Interviewer: How does a binder grip a site where greasy side chains lie among exposed backbone and scattered charges? Our target is ubiquitin-related modifier 1 from Aspergillus oryzae, and our binder is a nanobody, numbered sequentially along its chain.

Target sequence: MTTDTEINPESARPEAHGSLSVTVEFTGGLEMLFSNERKHSVTLPARLSDGGRPSISFLLEYLVKNVMKDERKELFMLEDNVRPGILVLINDADWELEGEEKYELQPADNIVFVSTLHGG

Starting nanobody: QVQLVESGGGLVQAGGSLRLSCAASGFTVSDNSMAWYRQAPGKQRELVAAILGDGVPLYADFVKGRFTISRGNAKNTVYLQMNSLSVEDTAVYYCATVLISEGRRLREYWGQGTQVTVSS

Here is the predicted structure of the unmutated complex.
């Protein structure tokens, strides 16, 4: 829980105690579910009530509860995860390489959700 | 090579109907999201309708109920059926898609557009 060996100005910004800001993008038609806006600045608590850090799982629930304008949440989130057919990129990398929904968000992360059908 | 070709535009009286087609090559429409946009002179391009990779249609608030997006998978084509047209629907209509290119990059592809003109 400590950053004790390396100083990275971006990861060590002084105000990390209270909140964490990320950019979320929706494309492939998904932006219609989120006010027809591609980019959203999202501010999350830096620590959850259990002391943990927010993950993509936390972000998904936050987006459905606080940002999504369509009542049909299953078009985005199904069974506590992103709906099948939605690709997730974390800083331009497929989330499968980063731990998927368990990836812990970092300040200034860019998370992209795009609708496409795998295996089709 | 990815290509999108719109057709079916033209001049129609208010209250009338038109069916737009978007023929796709270089990818499979049934595997991907597809969208229709429009742009009137001097206005911003706006999203009209989208069909998600799994076939779920979404519509902008201003067109819901009058337009229907659908896919003809055998013809690798996406359609926009437009009913009850009004002068405010006059615009160039574009189909578009977002694909994952080599290197996991998102790439937007657009057709050339087809003019729809609604006369009183």
């Amino acid at each position: 829980m400590t950053t004790d060996t390396e100083i990275n100005p971006e990861s060590a910004r002084p105000e990390a105690h209270g909140s964490l800001s990320v950019t979320v993008e929706f494309t492939g038609g998904l932006e219609m579910l989120f006010s027809n806006e591609r980019k959203h600045s999202v501010t999350l608590p830096a620590r959850l009530s259990d002391g943990g850090r927010p993950s993509i799982s936390f972000l998904l629930e936050y987006l459905v509860k606080n940002v999504m304008k369509d009542e049909r949440k299953e078009l985005f989130m199904l069974e506590d995860n992103v709906r099948p057919g939605i690709l997730v990129l974390i800083n331009d990398a497929d989330w499968e390489l980063e731990g998927e929904e368990k990836y812990e968000l970092q300040p200034a992360d860019n998370i992209v959700f795009v609708s496409t059908l795998h295996g089709g | 090579q990815v290509q999108l070709v719109e057709s079916g535009g033209g001049l129609v009286q208010a209250g009338g109907s038109l069916r737009l087609s978007c023929a796709a090559s270089g990818f499979t429409v049934s595997d991907n999201s597809m969208a229709w946009y429009r742009q009137a002179p001097g206005k911003q391009r706006e999203l009209v309708a989208a069909i998600l990779g799994d076939g779920v249609p979404l519509y902008a608030d201003f067109v819901k109920g009058r337009f229907t997006i659908s896919r003809g998978n055998a013809k690798n084509t996406v359609y926009l059926q437009m009913n009850s047209l009004s002068v405010e629907d006059t615009a160039v209509y574009y189909c578009a898609t977002v694909l994952i290119s080599e290197g996991r990059r998102l790439r937007e592809y657009w057709g050339q557009g087809t003019q729809v003109t609604v006369s009183s």

Designer: It has to match each kind of surface, from a largely nonpolar helix and strand face to a glycine-rich loop and the C-terminal tail. Every structure and change in binding we discuss is computed rather than measured. Each trial modifies the incumbent, the best design so far.

Interviewer: Would L52D with R107T hurt how this binder sticks to the target?

Designer: Yes, it's predicted to hurt badly. Leu52, in the binder's CDR2 loop, rests against target Gly29, Leu30 and Ser115, while Arg107 in CDR3 has no lasting contact. The mutant has no reliable pose. I suspect the aspartate, since burying a charge in place of leucine is costly.

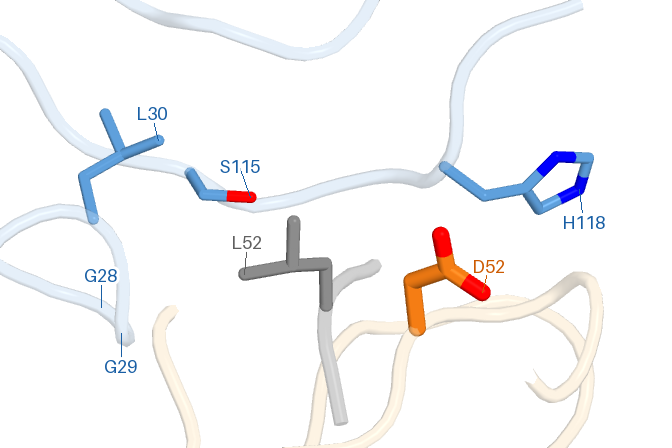
L52D is shown with the old side chain gray, the new one orange, and target residues including Gly29, Leu30 and Ser115 blue. Each close-up shows one of several predicted models, with close polar atoms joined by dashes; a bond that most other predictions lack is treated as absent in the text.

Interviewer: How do L52S and L58M alter the way the binder recognises the target?

Designer: Predicted recognition worsens sharply. Besides changing Leu52, this replaces the CDR2 leucine that covers Met32 and Leu33 on the target's helix. No trustworthy complex emerges. Serine is uncharged, so losing nonpolar bulk at 52 may be damaging in itself, though the methionine could share the blame.

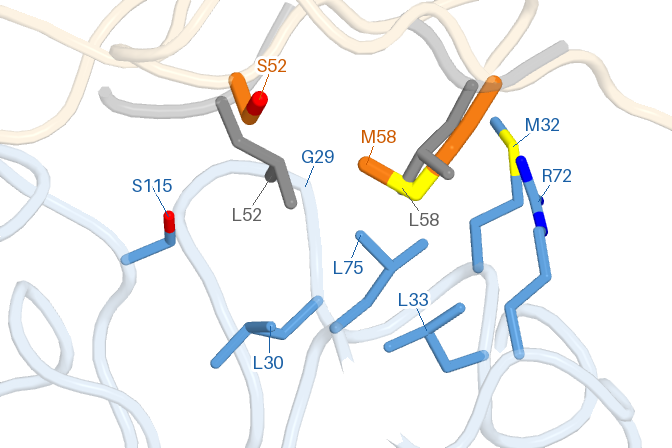
L52S and L58M appear with target Gly29, Leu30, Met32, Leu33 and Ser115.

Interviewer: Do E102R and R105T render the binder less effective?

Designer: No, it should be about equally effective, so the starting design stays. Neither CDR3 position holds the target steadily, before or after, which may explain the tolerance for altered charge. Nearby contacts shift: binder Ile100 gains target Val114, while binder Leu106 loses target Leu89.

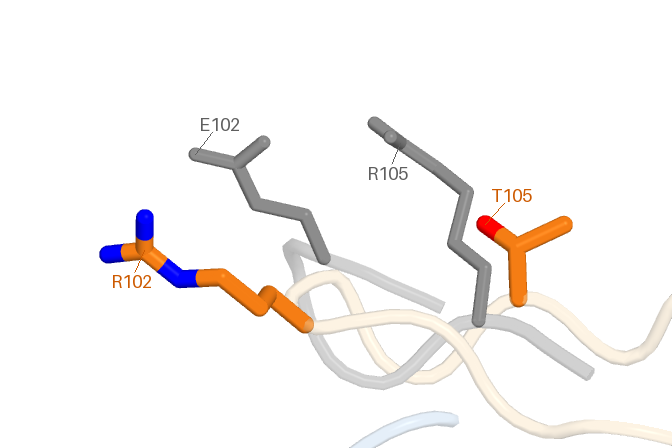
E102R and R105T are shown with no target residue near enough to draw.

Interviewer: Is the L52D, D54L variant worth pursuing for binding?

Designer: No, it's predicted to bind far worse. In the incumbent, CDR2's Asp54 forms a salt bridge with target Arg83. Leucine cannot supply that charge, and the nonpolar side chain at 52 goes too. Without a dependable pose, I can't separate the two effects.

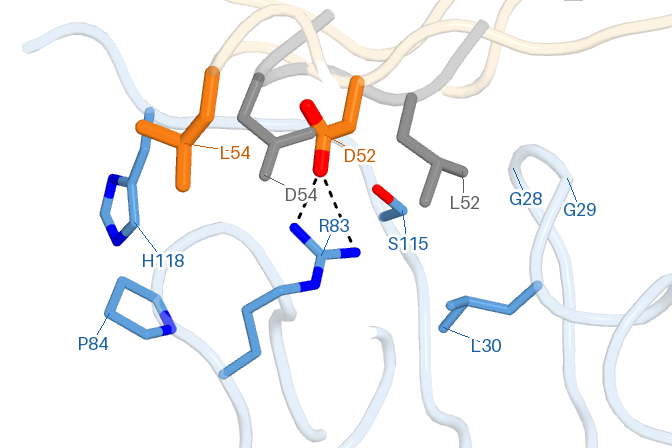
L52D and D54L are drawn with target Gly29, Leu30, Arg83 and Ser115.

Interviewer: Compared with the incumbent, does L52D with L106I improve binding?

Designer: No, computed binding declines steeply, and the binder's placement becomes uncertain. Its CDR3 residue Leu106 normally lies on the target's strands at Leu89 and Val114. Isoleucine keeps that greasy character with different branching, so L52D is the likelier culprit.

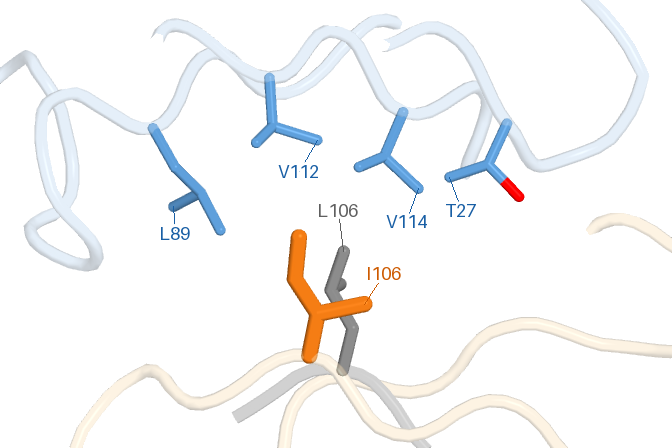
L106I is shown beside target Thr27, Leu89, Val112 and Val114.

Interviewer: Would S33T and L58Y hurt the binder's hold?

Designer: Yes, the predicted loss is large. Ser33 in CDR1 fits against target Gly28 and Ser115 and hydrogen-bonds to their backbone, while binder Leu58 covers the helix. Threonine adds a methyl group and tyrosine a broad ring. Either might crowd a close fit, but there is no convincing pose to check.

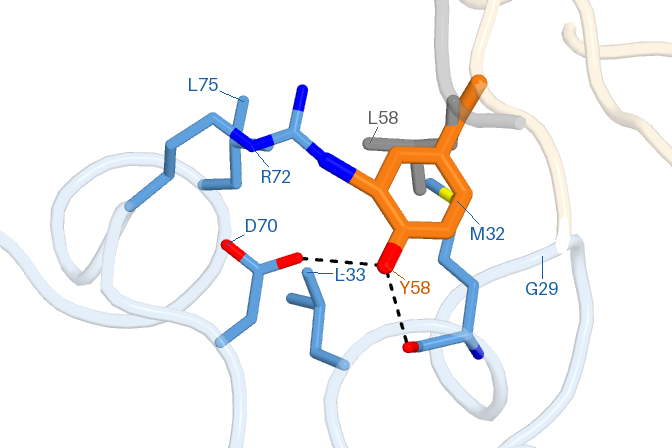
L58Y appears with target residues including Met32, Leu33, Arg72 and Leu75.

Interviewer: How do A50I, V56W and L106N alter recognition?

Designer: It's expected to become much worse. In CDR2, Ala50 only grazes target Gly29 and Met32, and Val56 grazes target Leu75 and Arg83. Larger residues may not fit there, and asparagine at 106 would put a polar amide on nonpolar strands. No settled pose is available to distinguish these explanations.

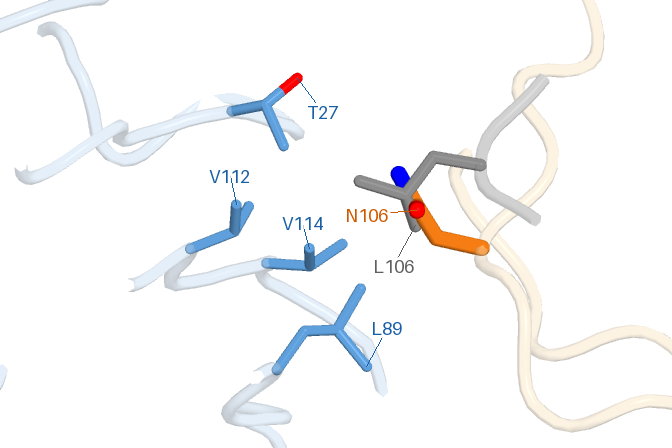
L106N is drawn with target Thr27, Leu89, Val112 and Val114.

Interviewer: Do L58H, V98M and E108Q make the binder less effective?

Designer: Yes, far less effective in the prediction, with no credible pose. Binder Leu58 meets the helix, CDR3's Val98 sits on target Thr27 and Val114, and its Glu108 pairs with target Arg38. Added polarity at 58, extra length at 98 or lost charge at 108 could each contribute.

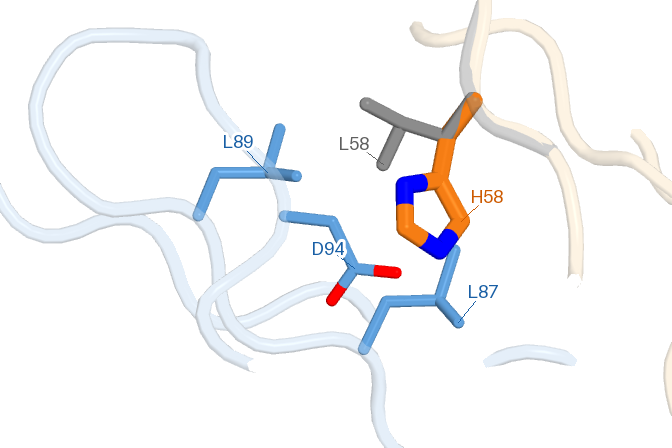
L58H is shown with the old binder laid onto the new pose, beside target Leu87, Leu89 and Asp94.

Interviewer: Is the variant with S30I, N32L and Y59W worth pursuing?

Designer: No, it's predicted to bind worse. CDR1's Asn32 hydrogen-bonds to target Thr116, which leucine only brushes. Binder position 30 stays free, and 59 still just skims target Met32. Elsewhere, binder Asp31 loses its backbone bond to target Leu117, and binder Leu52 slips off target Gly29 and Leu30. Despite some new contacts, this suggests poorer seating.

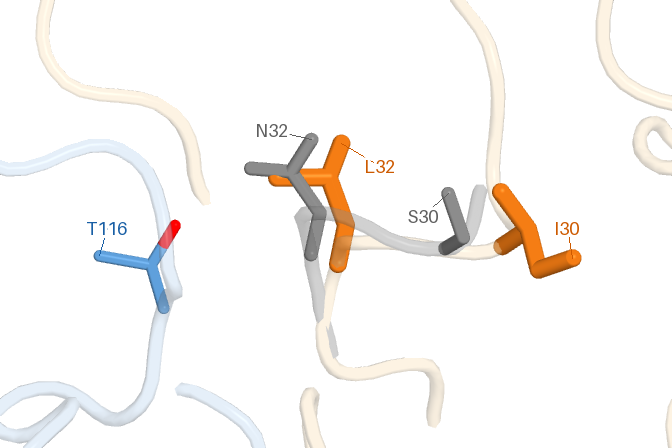
N32L and S30I appear with target Thr116.

Interviewer: Against the incumbent, do L52D, D54L and R104G improve binding?

Designer: No, predicted binding falls a long way. Along with the CDR2 leucine and the charge facing target Arg83, this removes the CDR3 arginine that forms a salt bridge with target Asp94. The complex can't be modelled reliably, but that also holds for the CDR2 pair alone, so we learn little about glycine.

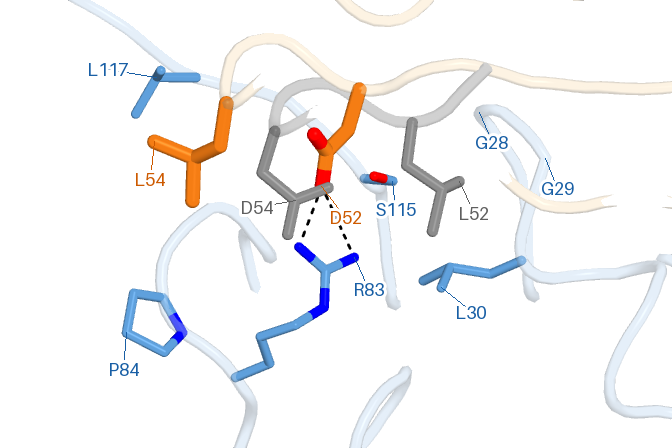
L52D and D54L are shown near target Gly29, Leu30, Arg83 and Leu117.

Interviewer: Would S101D with L106A hurt how the binder sticks?

Designer: Yes, it's predicted to hurt slightly. Binder position 101 has no stable contact either way. Alanine at 106 scarcely reaches target Leu89, Val112 and Val114, so thinner nonpolar coverage is a plausible cost. Binder Asn32 also loses its bond to target Thr116, while binder Gly53 gains a backbone bond to target Leu117.

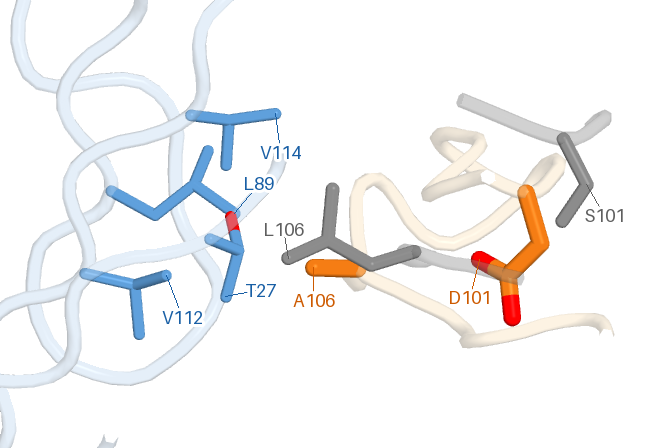
L106A and S101D are drawn with target Leu89, Val112 and Val114.

Interviewer: How does recognition change when L106A comes with S30E?

Designer: Modelled recognition worsens. Binder Ala106 again hardly meets the strands, and position 30 has no steady partner as serine or glutamate. CDR1 loses hydrogen bonds from its Asp31 to target Leu117 and from its Ser33 to target Gly28, although Ser33 gains one to target Ser115. That rearrangement may add to the alanine's cost.

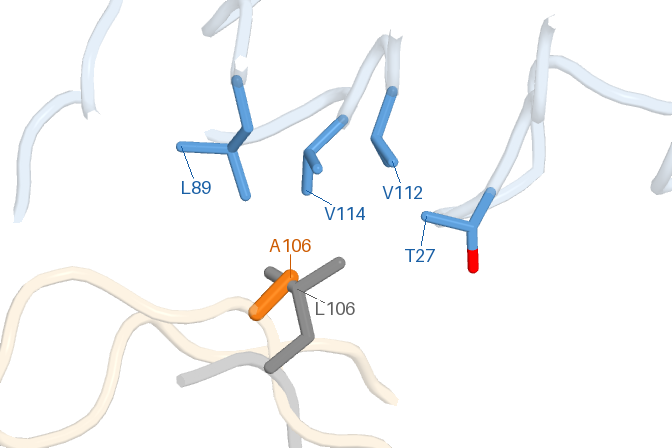
L106A appears beside target Thr27, Leu89, Val112 and Val114.

Interviewer: Do L52D, D54L and R105T render the binder less effective?

Designer: Yes, it's expected to be much less effective, and its position is unresolved. Binder Arg105 has no regular contact to lose. The damage probably comes from CDR2, which gives up the side chains that meet target Leu30 and Arg83.

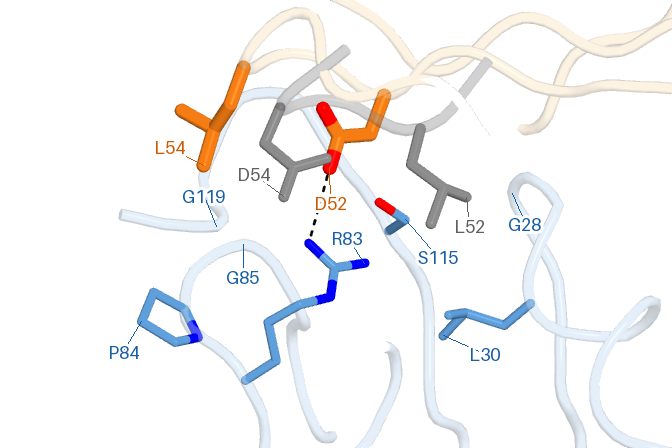
L52D and D54L are drawn near target Leu30, Arg83, Pro84 and Ser115.

Interviewer: Is G53Y with D54Q worth pursuing for binding?

Designer: No, it should bind worse. Binder Gly53 lightly touches target Ser115 and Leu117, whereas tyrosine lies against target Gly85 and Leu117. Binder Gln54 trades the salt bridge for hydrogen bonds to target Arg83 and the Pro84 backbone. Meanwhile, CDR1 loses its bonds to the backbone of target Gly28 and Leu117. The ring's bulk or the missing charge may outweigh the new contacts.

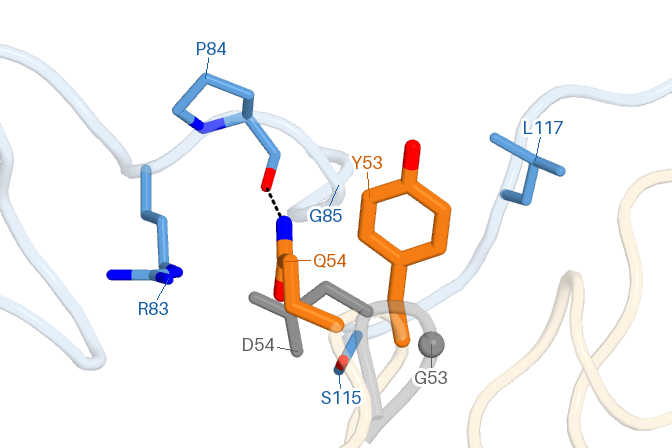
G53Y and D54Q appear with target Arg83, Pro84, Gly85 and Leu117.

Interviewer: Does the L52D, G53A version improve on the incumbent?

Designer: No, computed binding drops heavily, leaving no clear pose. Alanine adds just a methyl group near target Ser115 and Leu117. Its effect is probably masked by L52D, which removes the leucine facing target Gly29 and Leu30 and fares badly with every partner.

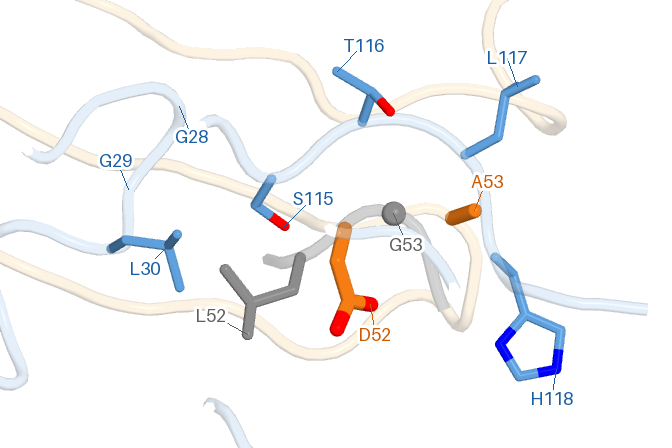
L52D and G53A are shown with target Gly29, Leu30, Ser115 and Leu117.

Interviewer: Would S30M and D31Q hurt binding?

Designer: No, the prediction shows no real effect, and the starting design remains the incumbent. Binder position 30 stays unengaged. Binder Gln31 keeps the backbone bond to target Leu117 and adds one to His118, plausibly because such bonds need no particular side chain. Binder Arg104 loses its salt bridge to target Asp94, suggesting that link is dispensable.

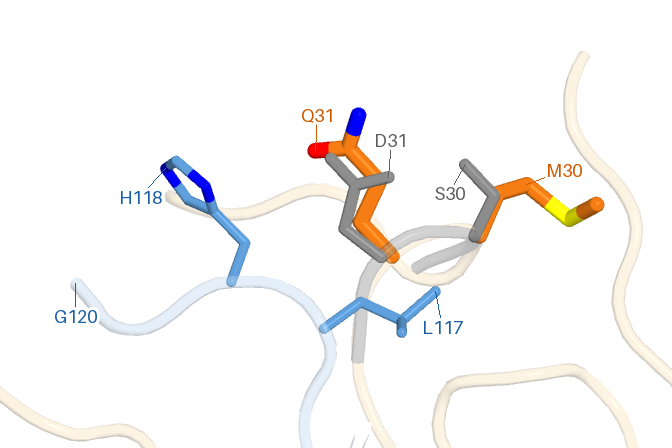
D31Q and S30M are drawn with target Leu117, His118 and Gly120.

Interviewer: How do N32Y and G53A alter recognition?

Designer: Predicted recognition improves, and this becomes the incumbent. Binder Tyr32 gives up asparagine's bond to target Thr116 and lies against His118. Where glycine made only glancing contact, binder Ala53 nestles against target Thr116 and Leu117, and its backbone bonds to Ser115. Binder Ser33 loses its bond to that serine's backbone. A closer fit around the tail may explain the gain, but neither mutation can take sole credit.

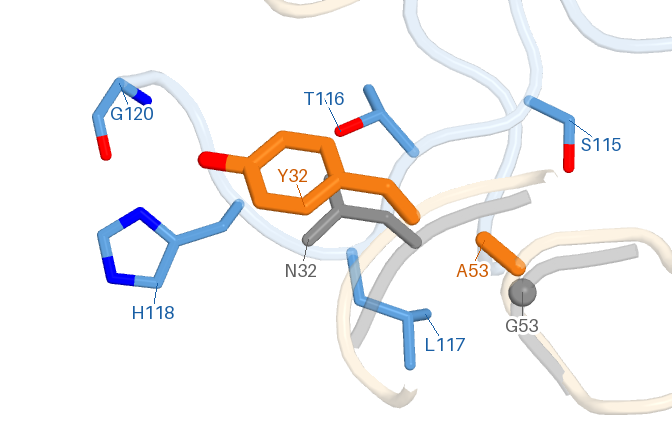
G53A and N32Y appear with target Ser115, Thr116, Leu117 and His118.

Interviewer: Do Y59I and E102R make that incumbent less effective?

Designer: No, it should be slightly more effective, so both are carried forward. Binder position 59 still only skims target Met32, and 102 still has no consistent partner. The contacts don't explain this small gain.

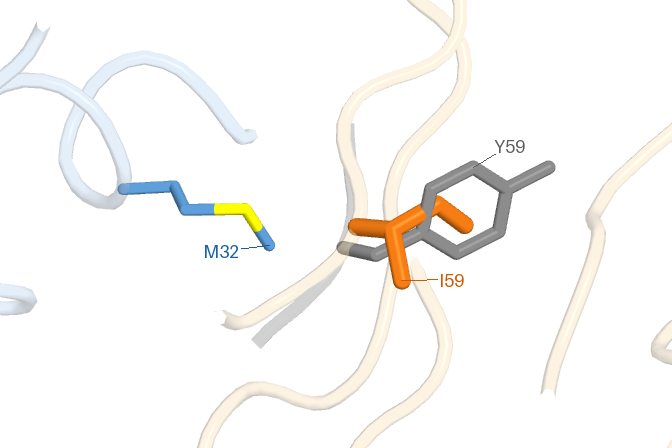
Y59I is shown beside target Met32.

Interviewer: Is adding I100V, G103S and R105T worth pursuing?

Designer: Yes, it's predicted to bind slightly better, and all three are kept. In CDR3, Ile100 contacts target Leu87, while the smaller valine also meets Val114 and Thr116, perhaps by settling closer. Binder position 103 still grazes target Asp92, and 105 stays free. Framework Tyr37 gains a hydrogen bond to target Arg38. The individual contributions remain unresolved.

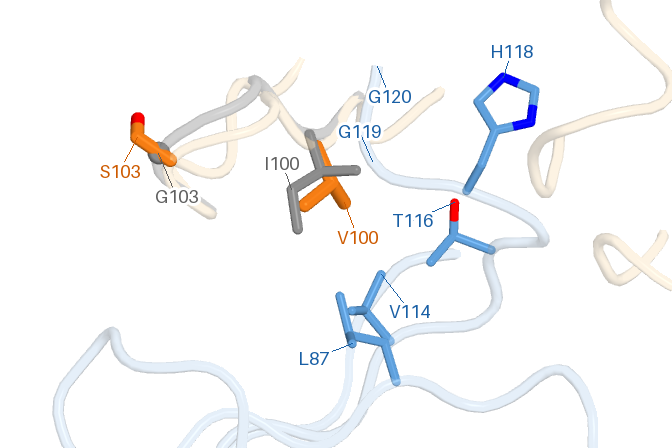
I100V and G103S are drawn with target residues including Leu87, Val114 and Thr116.

Interviewer: Which design comes out best overall?

Designer: The one carrying N32Y, G53A, Y59I, I100V, E102R, G103S and R105T. It's predicted to bind far better than the start, with a confidently modelled interface.

Final sequence: QVQLVESGGGLVQAGGSLRLSCAASGFTVSDYSMAWYRQAPGKQRELVAAILADGVPLIADFVKGRFTISRGNAKNTVYLQMNSLSVEDTAVYYCATVLVSRSRTLREYWGQGTQVTVSS

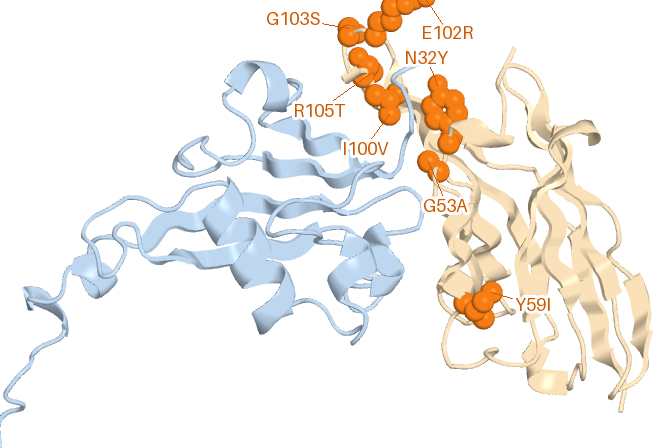
The whole final complex shows the target in pale blue and the binder in pale orange, with side chains that differ from the start as orange spheres.

Interviewer: So what does this target want from a binder?

Designer: The predictions favor nonpolar cover for its helix and adjoining loop, supplied by binder Leu47, Leu52 and Leu58, and for its strand face, supplied by Val100 and Leu106 with Val98 alongside. Around the tail, they favor an aromatic residue at binder position 32 together with a small alanine at 53. Position 31 bonds through its backbone and accepts aspartate or glutamine.

The favored design also keeps a small serine at 33 against target Gly28, acidic residues at 54 and 108 facing target Arg83 and Arg38, and Tyr37 bonding to target Glu31 and Arg38. Binder positions 102 and 105 tolerate changes of charge.

Above all, the predictions argue against a charged or small polar residue at 52. More tentatively, since mutations come in groups, they discourage replacing Leu58, shrinking Leu106, removing the charge at 54 or putting a large ring at 53.